An arginine on a loop of the target stood out in this site, held in the starting model by two light-chain aspartates and a light-chain tyrosine. The target was the ubiquitin-like domain of mouse transmembrane and ubiquitin-like domain-containing protein 2, and the binder was an antibody Fv.

Target sequence: INVRLKFLNDTEELAVARPEDTVGTLKSKYFPGQESQMKLIYQGRLLQDPARTLSSLNITNNCVIHCHRSPPGA

Starting design: VH: EVQLVQSGAEVKKPGSSVKVSCKASGGTSDDYTISWVRQAPGQGLEWMGVIDMKKGTANYAQKFQGRVTITADESTSTAYMELSSLRSEDTAVYYCARSYEDSTLLLSWGQGTLVTVSS VL: NFMLTQPHSVSESPGKTVTISCTRSSGSIGDYIVQWYQQRPGSAPTTVIYENDGGPSGVPDRFSGSIDSSSNSASLTISGLKTEDEADYYCQSSEDGVSYLVFGGGTKLTVL

Predicted starting complex, target first:
Amino acid sequence: INVRLKFLNDTEELAVARPEDTVGTLKSKYFPGQESQMKLIYQGRLLQDPARTLSSLNITNNCVIHCHRSPPGA
Amino acid sequence: EVQLVQSGAEVKKPGSSVKVSCKASGGTSDDYTISWVRQAPGQGLEWMGVIDMKKGTANYAQKFQGRVTITADESTSTAYMELSSLRSEDTAVYYCARSYEDSTLLLSWGQGTLVTVSS
Amino acid sequence: NFMLTQPHSVSESPGKTVTISCTRSSGSIGDYIVQWYQQRPGSAPTTVIYENDGGPSGVPDRFSGSIDSSSNSASLTISGLKTEDEADYYCQSSEDGVSYLVFGGGTKLTVL
Repeated sequence: INVRLKFLNDTEELAVARPEDTVGTLKSKYFPGQESQMKLIYQGRLLQDPARTLSSLNITNNCVIHCHRSPPGA
Repeated sequence: EVQLVQSGAEVKKPGSSVKVSCKASGGTSDDYTISWVRQAPGQGLEWMGVIDMKKGTANYAQKFQGRVTITADESTSTAYMELSSLRSEDTAVYYCARSYEDSTLLLSWGQGTLVTVSS
Repeated sequence: NFMLTQPHSVSESPGKTVTISCTRSSGSIGDYIVQWYQQRPGSAPTTVIYENDGGPSGVPDRFSGSIDSSSNSASLTISGLKTEDEADYYCQSSEDGVSYLVFGGGTKLTVL
């Protein structure tokens, strides 16, 4: 499935994933080294459990996931 | 970057309708929503509803269902909120606010439009 | 179908720290996103905290947000209070989807 990763700077990246992929797998693939700092938001909810599969969250083709990086304490 | 410019203040009589416009400029995406939020004098913020600017679909707070109509003109990047059967308690500043599609974060706010309902 | 409850007013002296609470009536607050908006008199609201604890560009680091799951509440904390922080503050949250938003009742912050 295609997942639209949307950022606060009004940019978008297309992620290719399988329904059985987990939130943790998605974060590792697209935000390596920043997994703990990247908030993934789907339909107004934070995706906090990295073991949840995309299918268990009802994430389907062309869904939007908002990706917002927490300030790193910079 | 994104600026929201609303139409000017209005004075209305009870029983009439008002239509407020909100024009978006700047920004790089056409996939966004416009929410309408009002604030009566001395009161808090009250969410009225939202429209998806690309799809044209609107959702309304239950309190305003049946009296509010939110529409969009994608070609001009303008949203409209029309409130009918006006009463004095509808006197308020009406704000529009932009969010990304499927987001609840109100990133940009219009300057507000004062609507005064008096006899 | 839920409410967000905030104290009506809080006050504190310049240089001190204040915390404004936002309690959710139903559903776990940690499962949803909380935003915080500042509204100065005569002005439109502006975002001071997004997504529970994120600080927008141009907002001082002395503004911070947090979630307390045990009390089902969010908090806005402002340290090093300045007189320009005197404003109304609103929390905002939602349910599943983006078709229903709720604001808290607002908190007037007075800096004395």

Every structure and outcome here was computed, and none was measured at the bench. Numbering is sequential along each chain. Binder residues are marked heavy or light, and all others belong to the target.

That arginine was Arg45, and its partners were light Asp31, light Asp96 and light Tyr32. The light chain also covered Leu8, Ile41 and His68, while the heavy chain reached Arg4, the Leu8 backbone, Asp10 and His66.

## Heavy S29I

Heavy S29I left predicted affinity about where it started. The serine in CDR-H1 had only grazed Asp10, and isoleucine found no lasting contact. Asp10 exchanged its hydrogen bond with heavy Thr28 for one with heavy Tyr100, and added light-chain contacts with Arg45 and His68 brought no clear benefit.

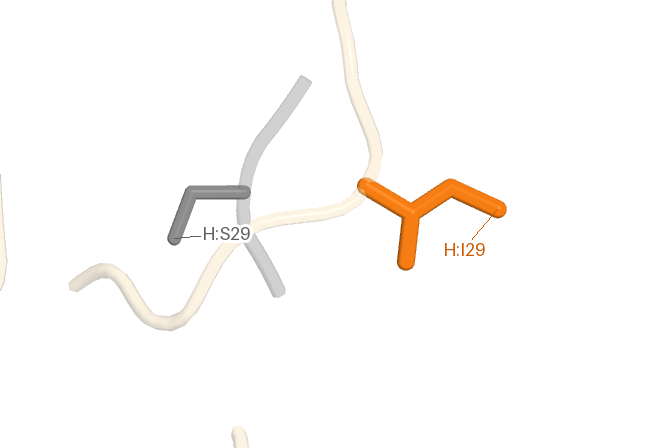
Heavy S29I, with the old binder laid onto the new pose, the old side chain gray and the new one orange; target residues, blue in close-ups, are too distant to appear here. In every panel, a dashed line is a polar contact in that particular model; the discussion ignores those that don't recur across predictions.

## Heavy E101Y

With heavy E101Y, predicted affinity was essentially unchanged. This CDR-H3 position hydrogen-bonded to His66 through its backbone, which tyrosine could do as well as glutamate. The ring added packing against Val64, but light Asp96 stopped packing against Arg45, so gains and losses may have cancelled.

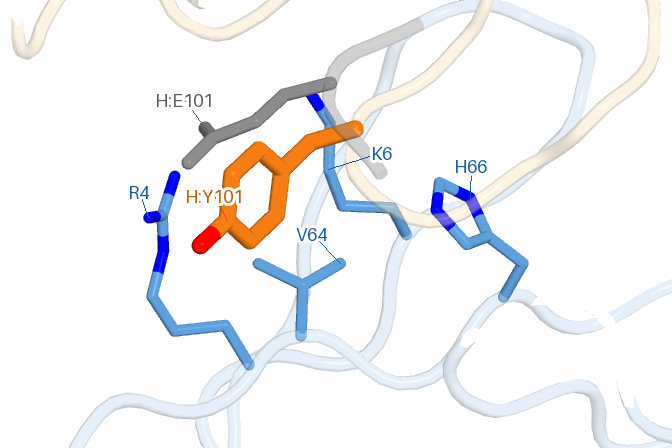
Heavy E101Y beside target Arg4, Lys6, Val64 and His66.

## Light D53Q

Light D53Q made little difference to predicted affinity. Removing the charge in CDR-L2 cost a salt bridge to Lys39, and the glutamine lay against Leu8 and Arg69 in a shifted pose. Light Tyr50 left Leu8 and light Glu51 left Ile41, suggesting a trade between comparable arrangements.

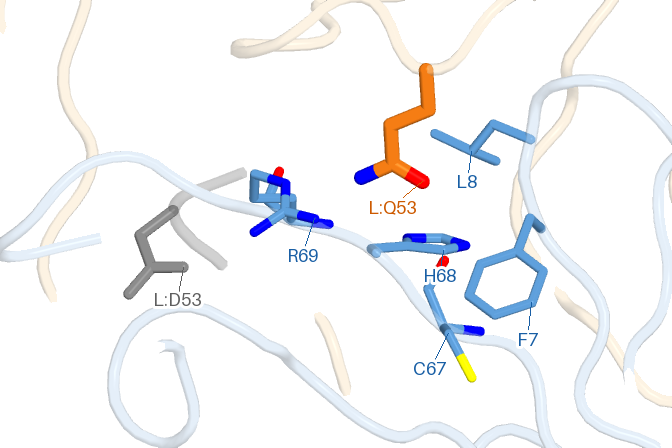
Light D53Q near target Phe7, Leu8, His68 and Arg69, with the old binder laid onto the new pose.

## Heavy D31E

Predicted affinity held steady with heavy D31E. The longer acid in CDR-H1 kept the salt bridge to Arg4 and added one to Lys6. It also came close to Glu12, where repulsion may have offset the extra attraction.

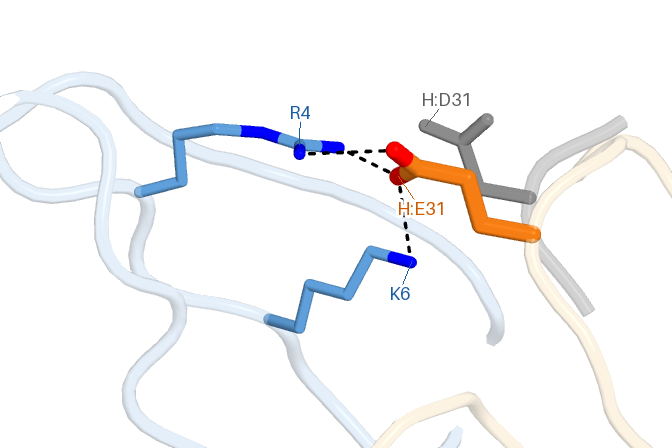
Heavy D31E with target Arg4 and Lys6.

## Heavy S29Y

Heavy S29Y produced no clear change in predicted affinity. The variant could not be placed reliably, so what replaced the serine's faint contact with Asp10 was uncertain. Neither larger residue tried here offered an advantage.

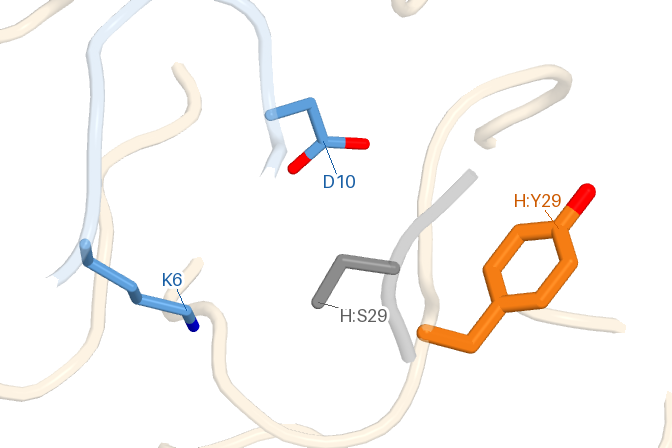
Heavy S29Y laid onto the earlier design's pose, near target Lys6 and Asp10.

## Heavy R98F

After heavy R98F, predicted affinity stayed roughly level. The arginine in CDR-H3 had formed a salt bridge with Asp10, whereas phenylalanine made no consistent contact. Heavy Tyr100 gained a hydrogen bond to Asp10, which may have compensated.

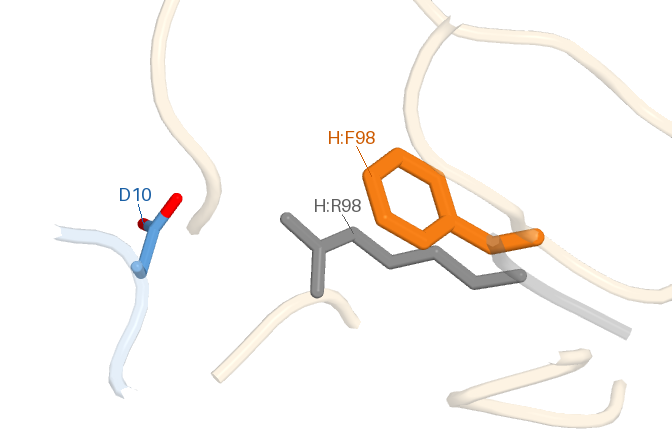
Heavy R98F with target Asp10.

## Light I33F

Predicted affinity fell with light I33F. The isoleucine in CDR-L1 had rested against Ile41, and the variant gave no dependable pose. A rigid aromatic ring was plausibly too bulky for this spot, although no specific clash could be established.

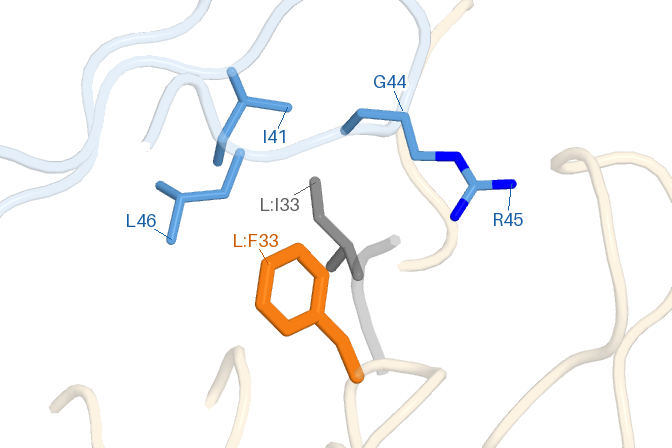
Light I33F among target Ile41, Gly44, Arg45 and Leu46.

## Light G54Q

Light G54Q lowered predicted affinity. The glycine in CDR-L2 had brushed Lys39 and Pro71, and with glutamine the binding arrangement became uncertain. Glycine fits tight spaces and allows unusual backbone angles, either of which might have mattered, but the contacts did not settle the cause.

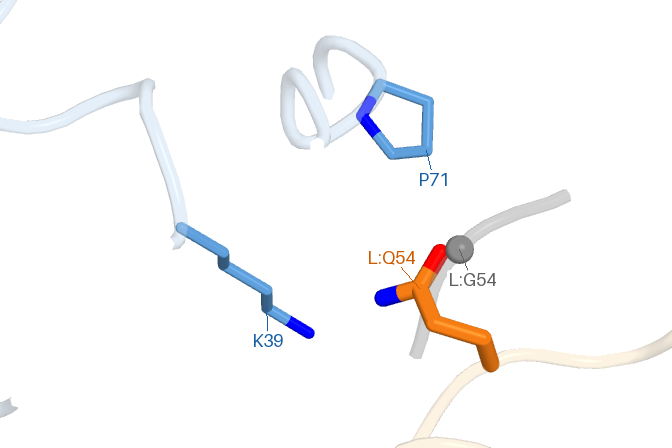
Light G54Q with target Lys39 and Pro71.

## Heavy L105F

Heavy L105F neither raised nor lowered predicted affinity appreciably. The leucine in CDR-H3 had no persistent target contact, while phenylalanine reached His68. Aromatic rings often pack well against histidine, but this contact apparently added little.

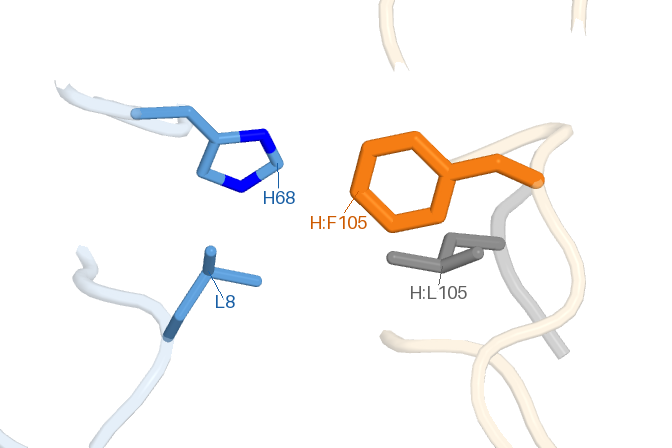
Heavy L105F near target Leu8 and His68.

## Heavy L105I

For heavy L105I, predicted affinity was again flat. Isoleucine just reached Ile41, and heavy Tyr100 gained a hydrogen bond to His68, while light Tyr50 lost its packing against Leu8. The position seemed indifferent among the hydrophobic residues tried, and the starting design remained the best design so far.

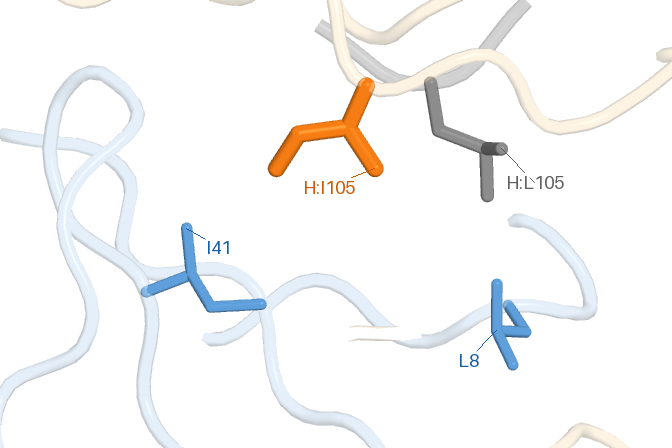
Heavy L105I near target Leu8 and Ile41.

## Heavy Y100Q

Predicted affinity rose with heavy Y100Q. The tyrosine in CDR-H3 had hydrogen-bonded to the Leu8 backbone and leaned on Asp10. Glutamine lay against Lys6 and His66 and hydrogen-bonded to both the Phe7 backbone and Asp10. Its slim amide can donate and accept hydrogen bonds, which probably suited this polar stretch of strand better than a large ring.

Next door, heavy Glu101 settled against Val64, though it also approached the like charge of Glu12. The mutation was carried forward.

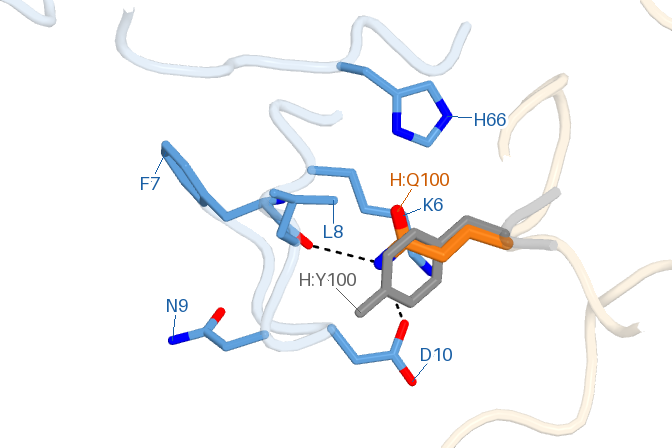
Heavy Y100Q among target Lys6, Phe7, Leu8, Asp10 and His66.

## Light I33V

Added to that design, light I33V raised predicted affinity. Isoleucine had contacted Ile41 and Leu46 in this background. Valine kept Ile41, packed against Gly44 and formed a backbone-to-backbone hydrogen bond with it. Given the fall with phenylalanine, a smaller side chain likely let the two backbones approach more closely.

Light Asp53 also gained contacts with His68 and Pro71, while light Asp31 lost its salt bridge to Arg45. The double mutant became the best design so far.

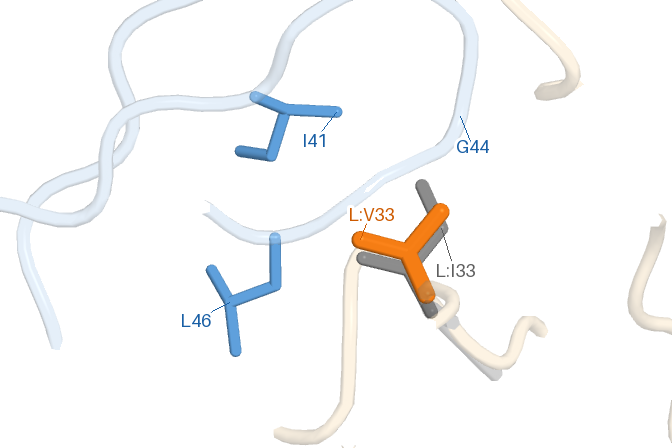
Light I33V with target Ile41, Gly44 and Leu46.

## Light S94Y

Light S94Y brought a fall in predicted affinity. The serine in CDR-L3 had scarcely met Gly44, whereas tyrosine packed against Gln43 and Gly44 and hydrogen-bonded to their backbones. However, hydrogen bonds disappeared between heavy Asp102 and His66, light Asp31 and Gln48, and light Gly97 and Gln43. Making room for the ring may have disturbed the wider fit, and the serine was retained.

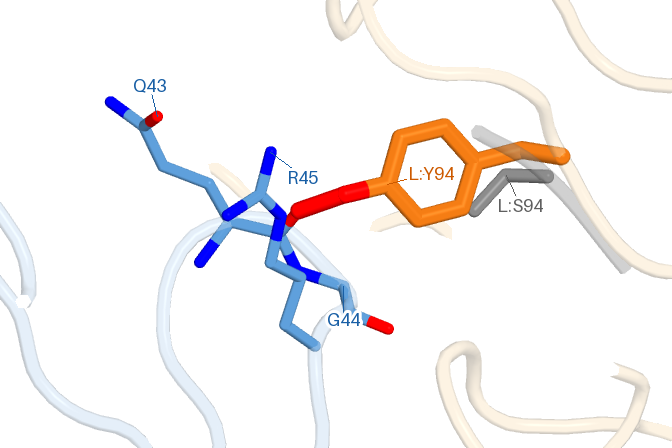
Light S94Y beside target Gln43, Gly44 and Arg45.

## Heavy Q100K

With heavy Q100K, predicted affinity fell below that of the best design so far. Lysine formed a salt bridge with Asp10 and kept a hydrogen bond to the Leu8 backbone, which glutamine also made in this background. It lost the bond to the Phe7 backbone and the packing against Lys6 and His66. Tyrosine had lacked those same contacts, suggesting that they mattered more than charge pairing. Glutamine stayed.

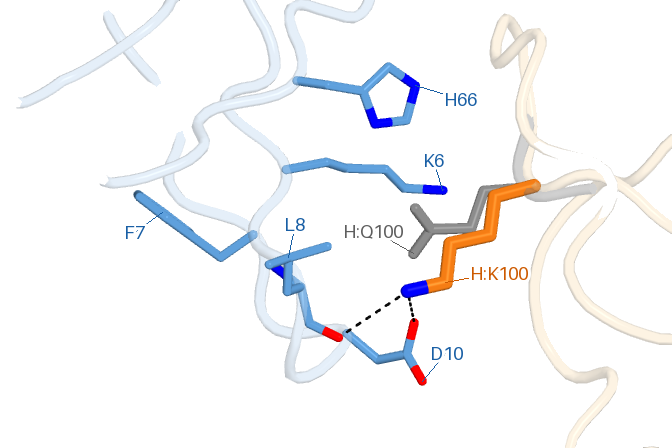
Heavy Q100K among target Lys6, Phe7, Leu8, Asp10 and His66.

## Light G97S

Light G97S had no appreciable effect on predicted affinity. The glycine in CDR-L3 had shared a backbone hydrogen bond with Gln43, which serine only skimmed. The bond from heavy Asp102 to His66 went too, so both appeared dispensable. The mutation was not kept.

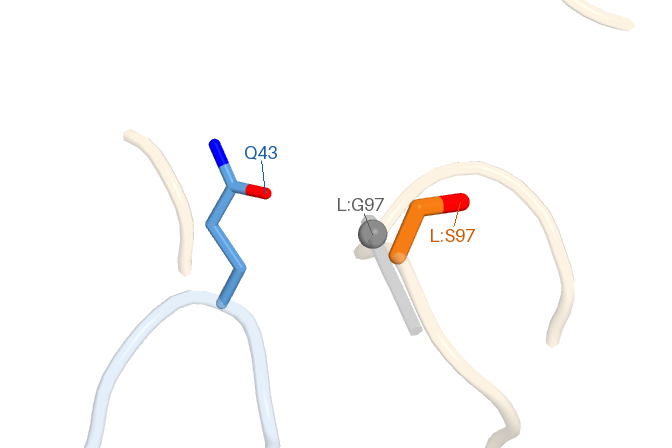
Light G97S with target Gln43.

## Light G55R

Predicted affinity rose sharply with light G55R, and the mutation was kept. The glycine in CDR-L2 had made no stable contact, and even arginine only grazed Pro71, too little to explain so large a change.

Elsewhere, light Pro56 gained packing against Leu8, light Asp53 against Ser70 and light Val33 against Leu46, while the backbone bonds from heavy Asp102 to His66 and light Gly97 to Gln43 were lost. Replacing a flexible glycine may have steadied the loop in a better-fitting shape. No other residue was tried here, so the role of the charge remained unknown.

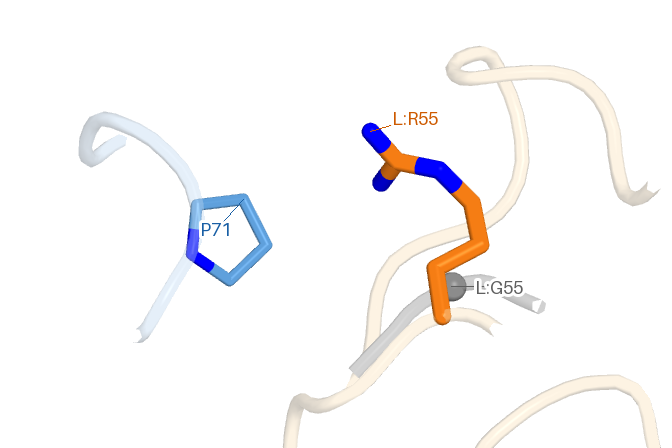
Light G55R with target Pro71.

## What the predictions favored

The best design overall was heavy Y100Q + light I33V + light G55R, with a confidently modelled interface and predicted affinity far above that of the start.

Final design: VH: EVQLVQSGAEVKKPGSSVKVSCKASGGTSDDYTISWVRQAPGQGLEWMGVIDMKKGTANYAQKFQGRVTITADESTSTAYMELSSLRSEDTAVYYCARSQEDSTLLLSWGQGTLVTVSS VL: NFMLTQPHSVSESPGKTVTISCTRSSGSIGDYVVQWYQQRPGSAPTTVIYENDGRPSGVPDRFSGSIDSSSNSASLTISGLKTEDEADYYCQSSEDGVSYLVFGGGTKLTVL

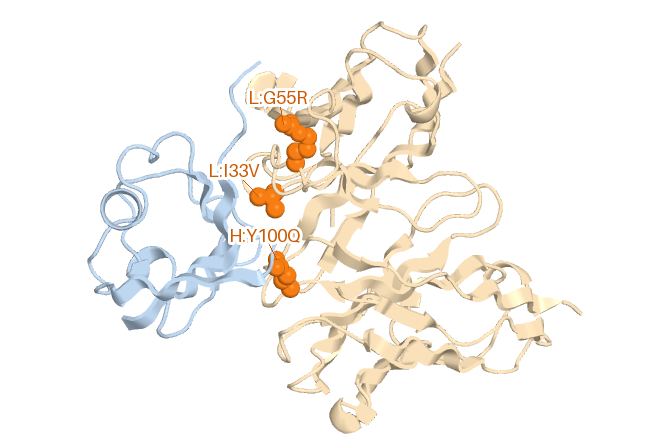
The whole final complex, with the target pale blue, the binder pale orange and the side chains that differ from the start as orange spheres.

On the heavy side, the predictions favored a neutral amide at position 100, able to lie against Lys6 and His66 while bonding to Asp10 and the backbones of Phe7 and Leu8. Heavy Thr28 also bonded to Asp10, and heavy Glu101 engaged Arg4, Val64 and His66.

On the light side, they favored a small branched hydrophobe at position 33, covering Ile41 and Leu46 with its backbone paired to Gly44, beside light Tyr32 on Arg45. In and around CDR-L2, light Tyr50 and light Pro56 covered Leu8, while light Glu51 and light Asp53 hydrogen-bonded to His68. That loop did best with glycine at light 54 and arginine at light 55.

The predictions argued against a large ring at light 33 or 94, glutamine at light 54, and lysine or tyrosine at heavy 100. An extra salt bridge or ring contact was not enough to raise predicted affinity, and the models preferred side chains that fitted closely along the target's exposed backbone.